Substitutions in a minibinder against a DUF7716 domain-containing protein from Burkholderiales

Target sequence: MFYKIDDLIELVKCKADREDVYMVYAPNSTDDLYPGMVVYVGDVPDFDEDDNEFFPDFVKSLALEVCYMREHFQDVVDLAYKQKPSASIDEFIKCLNHYAAHDDFLDLH

Starting binder sequence: QRSSRSSIREAIREIVQIFLEIMMPIEAGDLENAVEMLEELLARAEAVEDDKDLREALKEFLKMIKEAAEEKSSQ

Predicted structure:
């Protein structure tokens, strides 16, 4: 499923994504997210008995990288929303990029 | 030919990003928008690399997109 990151943030804010297990994929996992960026929301990898990872075929074919795990994405968005319910999309994206770079939550005021 | 390898990798990632943008209108059934964006992607793919293997891989991806778009329009 393909989303603008803005729309994915709104789904997570409204808890509309809780029935699904997913990962967020992008062409480059080290670049910052930006408003209007399109991401692929797809299945988590499968593992075999030897702990080898098997990413979805679409992810492999395009060499997409894991940009965010579901739980981390949800935690950042939920915490940002709890701190500032009126936060803009830009403020949510700033929190997501901060967590990805520092493994720490950005305080909003 | 004279392009740096890091510049080539960045161009490939940009093409893949444009491909993701095309997949949104395809999923929504907006085939006219998808065709326009697909034509732009083809033009960028032809400009990105002299490497035959990369060009062939990009053409295979574009073939997959066209088949998916046609399969949806036939329903």
């Amino acid at each position: 499923m393909f989303y603008k990151i803005d729309d994915l943030i709104e789904l997570v804010k409204c808890k509309a994504d809780r029935e699904d297990v997913y990962m967020v994929y992008a062409p480059n996992s080290t670049d910052d997210l930006y408003p209007g960026m399109v991401v692929y929301v797809g299945d988590v990898p499968d593992f075999d008995e030897d702990d080898n990872e098997f990413f979805p075929d679409f992810v492999k074919s395009l060499a997409l990288e894991v940009c965010y795990m579901r739980e981390h994405f949800q935690d950042v968005v939920d915490l940002a929303y709890k701190q500032k319910p009126s936060a803009s999309i830009d403020e949510f994206i700033k929190c997501l990029n901060h967590y990805a770079a520092h493994d720490d939550f950005l305080d909003l005021h | 030919q004279r392009s740096s390898r890091s510049s080539i990798r960045e161009a490939i990632r940009e093409i893949v990003q444009i491909f993701l943008e095309i997949m949104m209108p395809i999923e929504a059934g907006d085939l006219e928008n998808a065709v326009e964006m697909l034509e732009e992607l083809l033009a960028r793919a032809e400009a990105v690399e002299d490497d035959k293997d990369l060009r062939e891989a990009l053409k295979e991806f574009l073939k997959m997109i066209k088949e998916a778009a046609e399969e949806k329009s036939s329903q």

All structures and effects described here are computed predictions, not measurements, and real binding may differ.

(1) Val16→Leu lengthens a side chain in binder helix 1 that rests against target Pro27. Predicted binding is much weaker than for the parent (the best design so far, here the starting sequence). The mutant cannot be placed reliably on the target, possibly because leucine needs more room than this site offers.

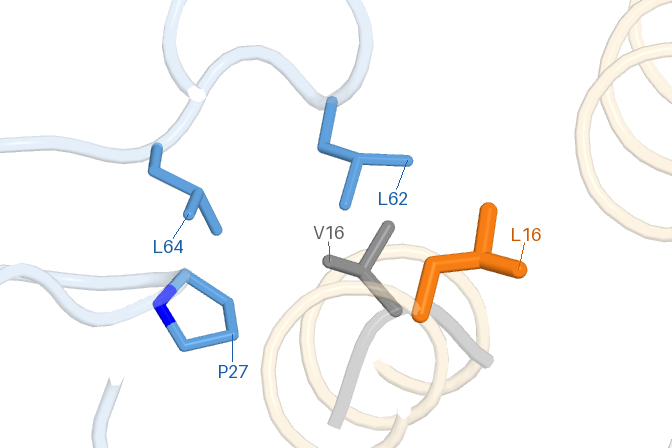
Val16→Leu overlaid on the parent's pose, with the old side chain gray, the new one orange and target Pro27, Leu62 and Leu64 blue. Here and below, any dashes link polar atoms that lie close in one sampled model; only those that persist from model to model count as bonds in the text.

(2) Val16→Tyr puts an aromatic ring at the same contact with target Pro27. The calculation strongly disfavors it, and no dependable binding mode emerges. Together with the leucine result, this suggests a snug site suited to a small side chain.

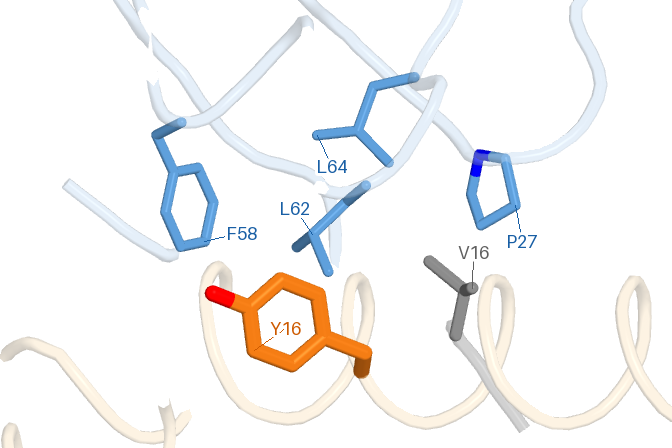
Val16→Tyr on the parent's pose, with target Pro27, Phe58, Leu62 and Leu64.

(3) Arg13→His replaces a helix 1 residue lying against target Asn28. The substitution is predicted to be neutral, and Arg13 is retained. Histidine keeps the Asn28 contact and adds a hydrogen bond to it, which may gain little because both groups can also bond to water.

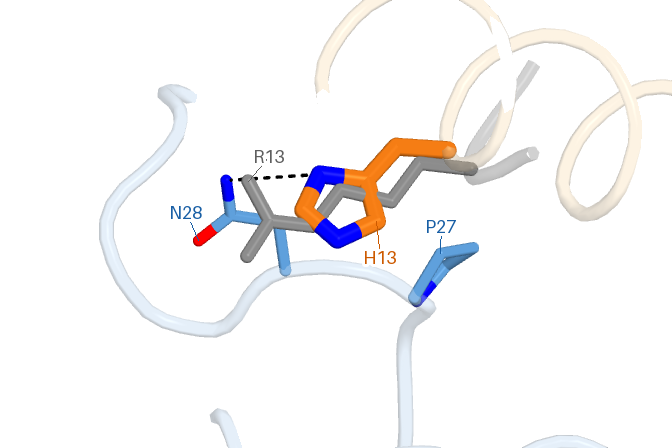
Arg13→His beside target Pro27 and Asn28.

(4) Phe61→Met alters a helix 3 residue that has no consistent contact with the target. Predicted binding is stronger, and this mutant becomes the parent. Met61 reaches target Leu62, while binder Glu60 and Met64 gain contacts with target Ser61 and Phe58, respectively; binder Met24 loses its contact with target Lys4. The flexible methionine probably lets helix 3 settle against the target helix carrying Phe58, Ser61 and Leu62, widening the interface.

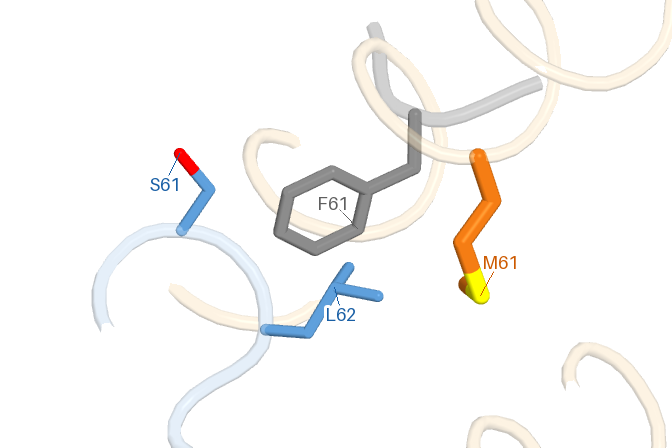
Phe61→Met with target Ser61 and Leu62.

(5) Gln17→Glu changes a helix 1 residue that touches target Pro27 and hydrogen-bonds to the backbone of target Val38. Predicted affinity is lower, so Gln17 stays. Glutamate still meets Pro27 but loses the hydrogen bond, and a new contact between binder Phe19 and target Phe2 does not compensate. The likely reason is that an amide can donate a hydrogen bond to a backbone carbonyl, whereas a carboxylate cannot.

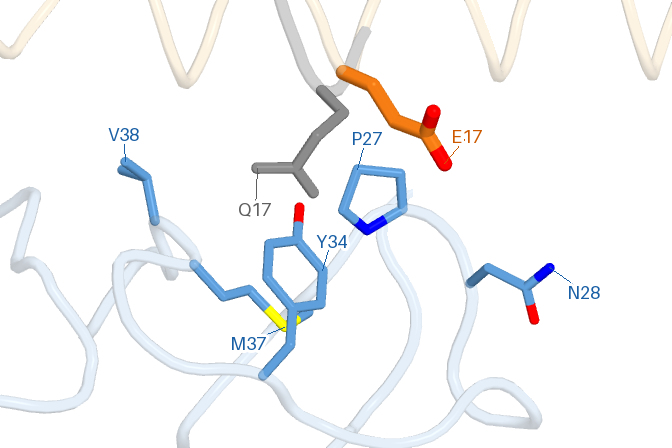
Gln17→Glu with target Pro27, Asn28, Tyr34, Met37 and Val38.

(6) Met23→Arg introduces a positive charge where helix 1 meets target Phe2, a strand residue. It is predicted to destabilize the complex severely. The binder's position becomes uncertain, perhaps because a charged group, which is costly to strip of water, is a poor replacement for methionine against this ring.

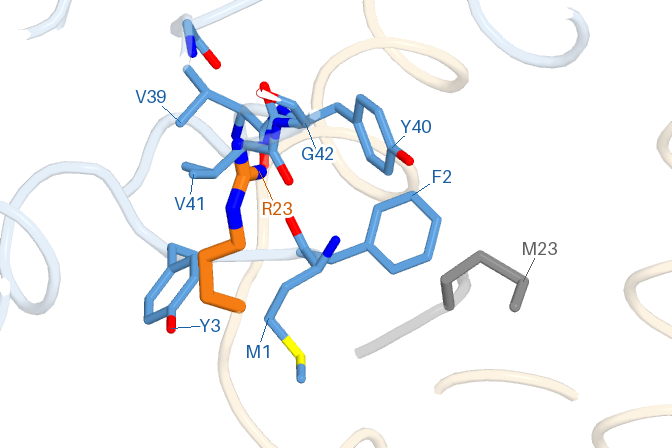
Binder Met23→Arg on the parent's pose, with target residues including Phe2, Tyr3 and Tyr40.

(7) Glu21→Ile makes a helix 1 contact with target Val38 hydrophobic. Predicted affinity is far lower, and there is no trustworthy complex to inspect. Although isoleucine seems a natural partner for valine, its branched shape may fit poorly here, or the position may need a polar group facing solvent.

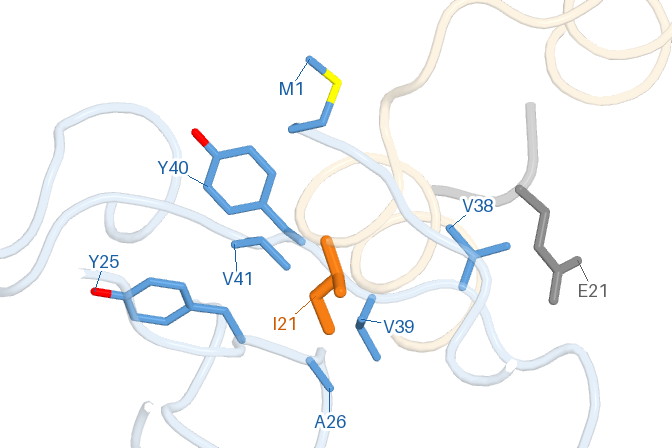
Glu21→Ile on the parent's pose, with target residues including Val38, Val39 and Tyr40.

(8) Met64→Tyr exchanges the helix 3 side chain that leans on target Phe58. This mutant is favored by the calculation and becomes the parent. Tyr64 maintains the Phe58 contact, while binder Val16 loses a contact with target Leu62. A broad, rigid ring plausibly complements the phenylalanine better than a flexible chain does.

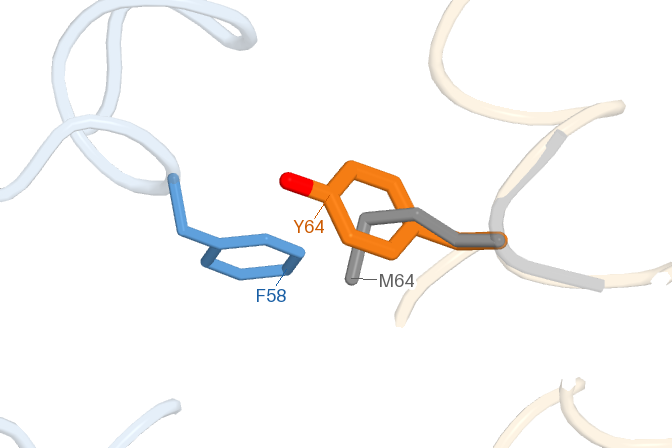
Met64→Tyr beside target Phe58.

(9) Gln17→Glu, now in the Tyr64 parent, again replaces the residue that meets target Pro27 and bonds to the target Val38 backbone. It is predicted to be highly deleterious. This time no well-defined complex forms in the model, which suggests that the change in helix 3 has not relieved the need for the amide.

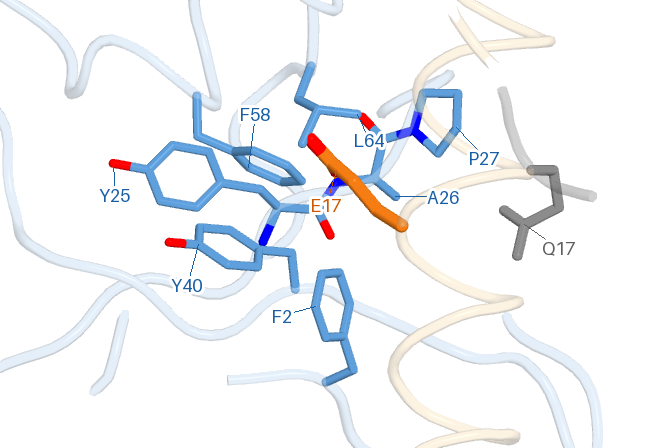
Gln17→Glu on the parent's pose, with target residues including Phe2, Pro27 and Tyr40.

(10) Leu20→Phe enlarges a helix 1 residue nestled among target Phe2, Pro27 and Val38. Much weaker binding is predicted, and the mutant's placement is unreliable. The phenyl ring is probably too bulky or too flat for the hollow that leucine occupies.

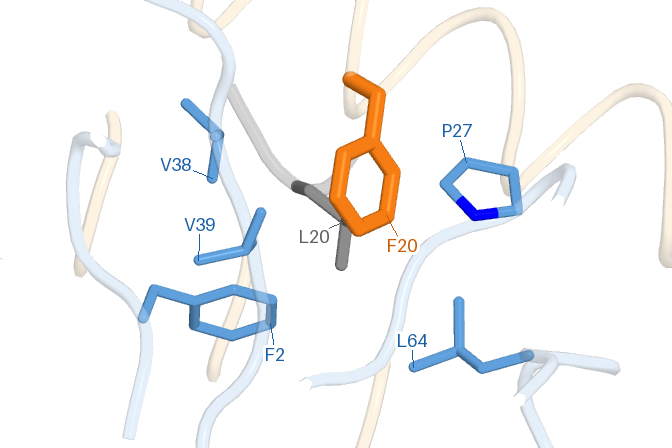
Leu20→Phe with target Phe2, Pro27, Val38, Val39 and Leu64.

(11) Glu21→Ile is repeated in the Tyr64 parent, where the glutamate still lies against target Val38. The calculation again disfavors it strongly and leaves the binding mode unresolved. The agreement between backgrounds points to a local preference, although loss of charge and change of shape cannot be told apart.

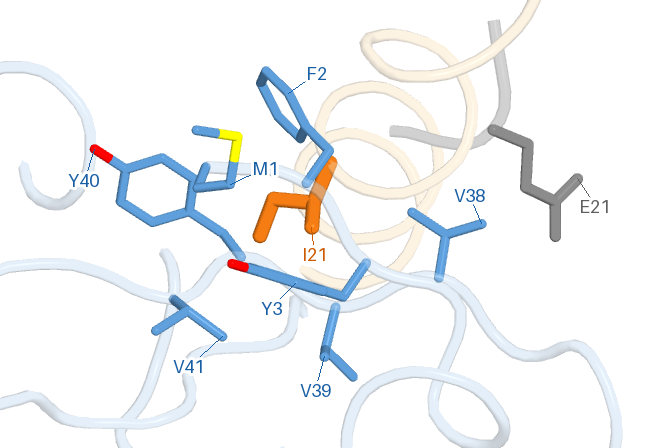
Glu21→Ile on the parent's pose, with target residues including Phe2, Val38 and Tyr40.

(12) Met23→Tyr offers an aromatic partner to target Phe2, which the methionine touches. Predicted affinity is much lower, with no convincing arrangement of the two chains. The ring pairing favored at binder position 64 does not transfer here, perhaps because this site needs a slimmer, more adaptable side chain.

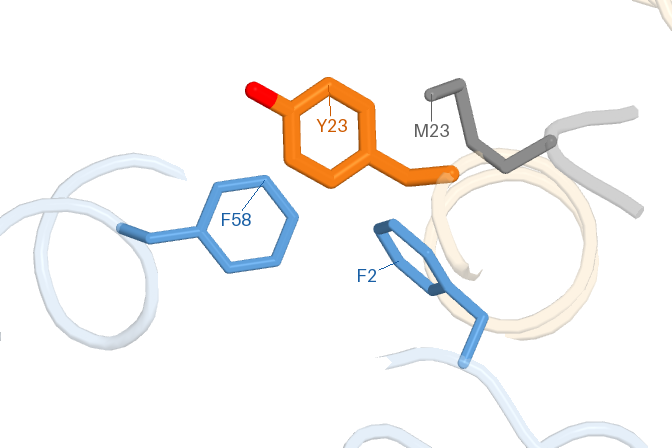
Met23→Tyr on the parent's pose, with target Phe2 and Phe58.

(13) Tyr64→Lys swaps the helix 3 ring adjoining target Phe58 for a flexible, charged chain. A large destabilization of the complex is predicted. Lys64 makes no persistent contact with the target, and binder Met24 and Glu60 part from target Phe2 and Ser61, respectively. Since methionine and tyrosine both engage Phe58, this position appears to need an uncharged side chain with ample nonpolar surface.

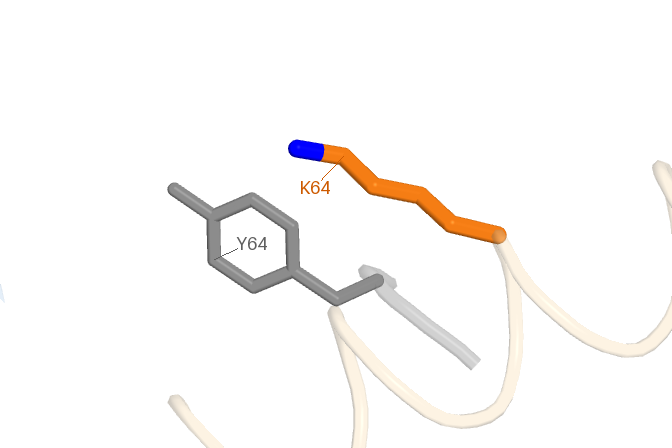
Tyr64→Lys with the parent overlaid on the mutant's pose and no target residue near enough to draw.

(14) Met23→Ser shortens the helix 1 side chain that meets target Phe2. The substitution is predicted to be strongly deleterious, and the binder has no clear position on the target. Serine is presumably too short and polar to cover the ring. Taken with arginine and tyrosine, it implies that length, flexibility and nonpolar character may all matter here.

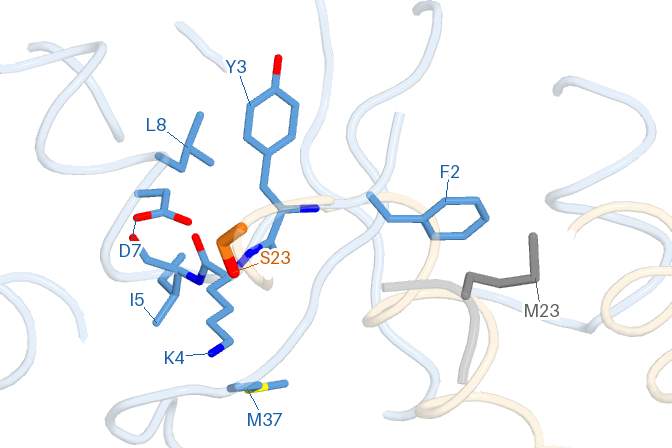
Met23→Ser on the parent's pose, with target residues including Phe2, Tyr3 and Lys4.

(15) Pro25→Tyr replaces a helix 1 residue that makes no sustained contact with the target. The change is predicted to be beneficial and is carried into the parent. Tyr25 does not engage the target either, but neighboring binder Met24 regains its contact with target Lys4. The effect is probably indirect: proline interrupts helical hydrogen bonding, so its removal may give a more regular helix. Whether tyrosine itself matters is untested.

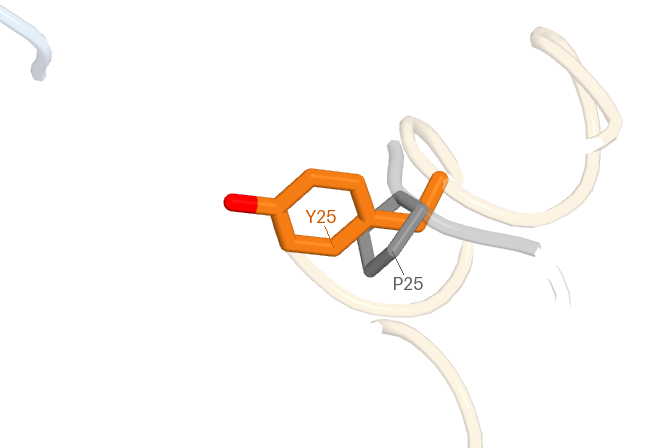
Pro25→Tyr, with no target residue close enough to show.

(16) Met24→Leu alters a helix 1 residue in contact with target Phe2, Lys4 and Val38. Predicted binding is essentially unchanged, and the parent keeps Met24. Leucine touches the same residues, so either aliphatic side chain seems able to cover this patch of the target's strands.

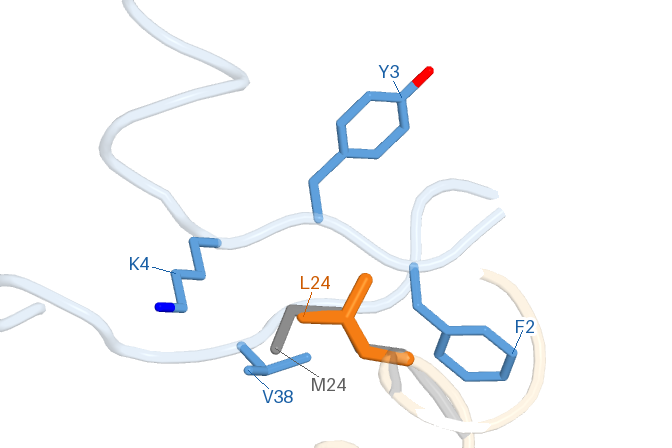
Met24→Leu with target Phe2, Tyr3, Lys4 and Val38.

(17) Glu60→Tyr places a ring where helix 3 meets target Ser61. The calculation shows no clear preference, and Glu60 remains. Tyrosine preserves the Ser61 contact without adding others, consistent with a peripheral position where the negative charge contributes little.

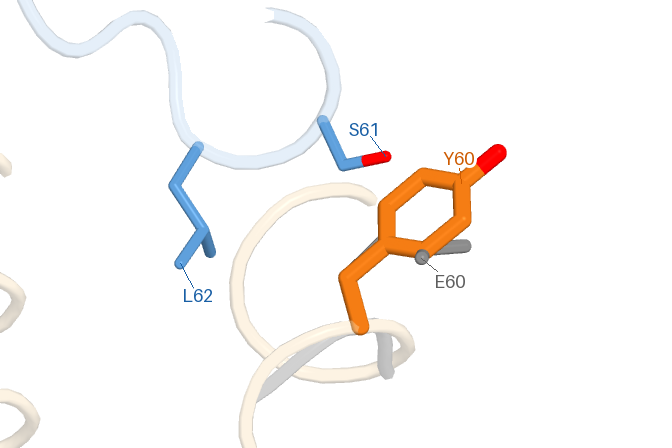
Glu60→Tyr beside target Ser61 and Leu62.

(18) Glu10→Leu removes a charge from a helix 1 position with no regular target contact. Predicted affinity is about the same, and the substitution is not adopted. Leu10 likewise finds no lasting partner, and binder Arg13 loses a contact with target Pro27. Extra nonpolar surface apparently offers nothing where the target does not cover it.

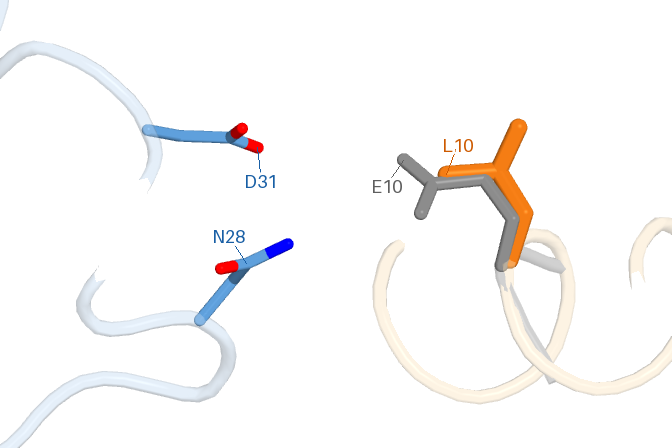
Glu10→Leu with target Asn28 and Asp31.

The best design overall is Phe61→Met/Met64→Tyr/Pro25→Tyr. Its predicted binding is much stronger than that of the starting design, and its interface is modelled with confidence.

Final binder sequence: QRSSRSSIREAIREIVQIFLEIMMYIEAGDLENAVEMLEELLARAEAVEDDKDLREALKEMLKYIKEAAEEKSSQ

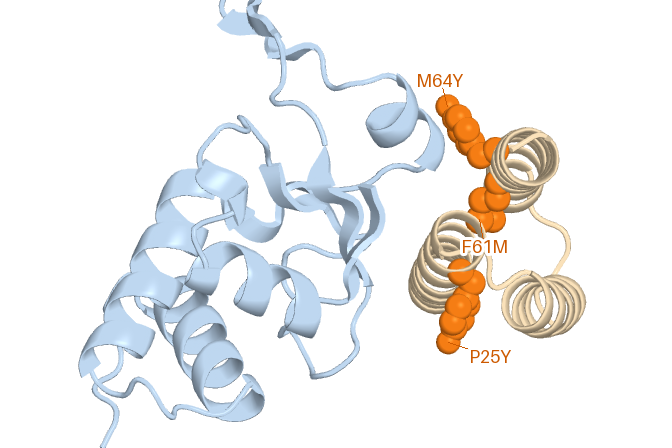
The final complex, with the target pale blue, the binder pale orange and the side chains that differ from the start as orange spheres.

Against this target, the predictions favor a helix that lays closely fitted nonpolar side chains across target Phe2, Pro27 and Val38. On the binder, that means a small valine at position 16, leucine at 20, a slender methionine at 23, and methionine or leucine at 24. Polar binder residues contribute too: Gln17 hydrogen-bonds to the backbone of target Val38, and Glu21 is strongly preferred to isoleucine. Binder Phe19, against target Phe58 and Leu62, and binder Glu27, bonded to the backbone of target Phe2, also belong to the modelled interface, although no mutant tests them.

The predictions also favor a second contact surface, in which helix 3 covers target Phe58 and Leu62 with a flexible methionine at binder position 61 and an aromatic ring at 64. Binder positions 10, 13 and 60 tolerate the substitutions tried without gaining from them. The binder features to avoid, according to the calculation, are added bulk at 16 or 20, a carboxylate at 17, isoleucine at 21, arginine, tyrosine or serine at 23, lysine at 64, and a proline at 25 within the main binding helix.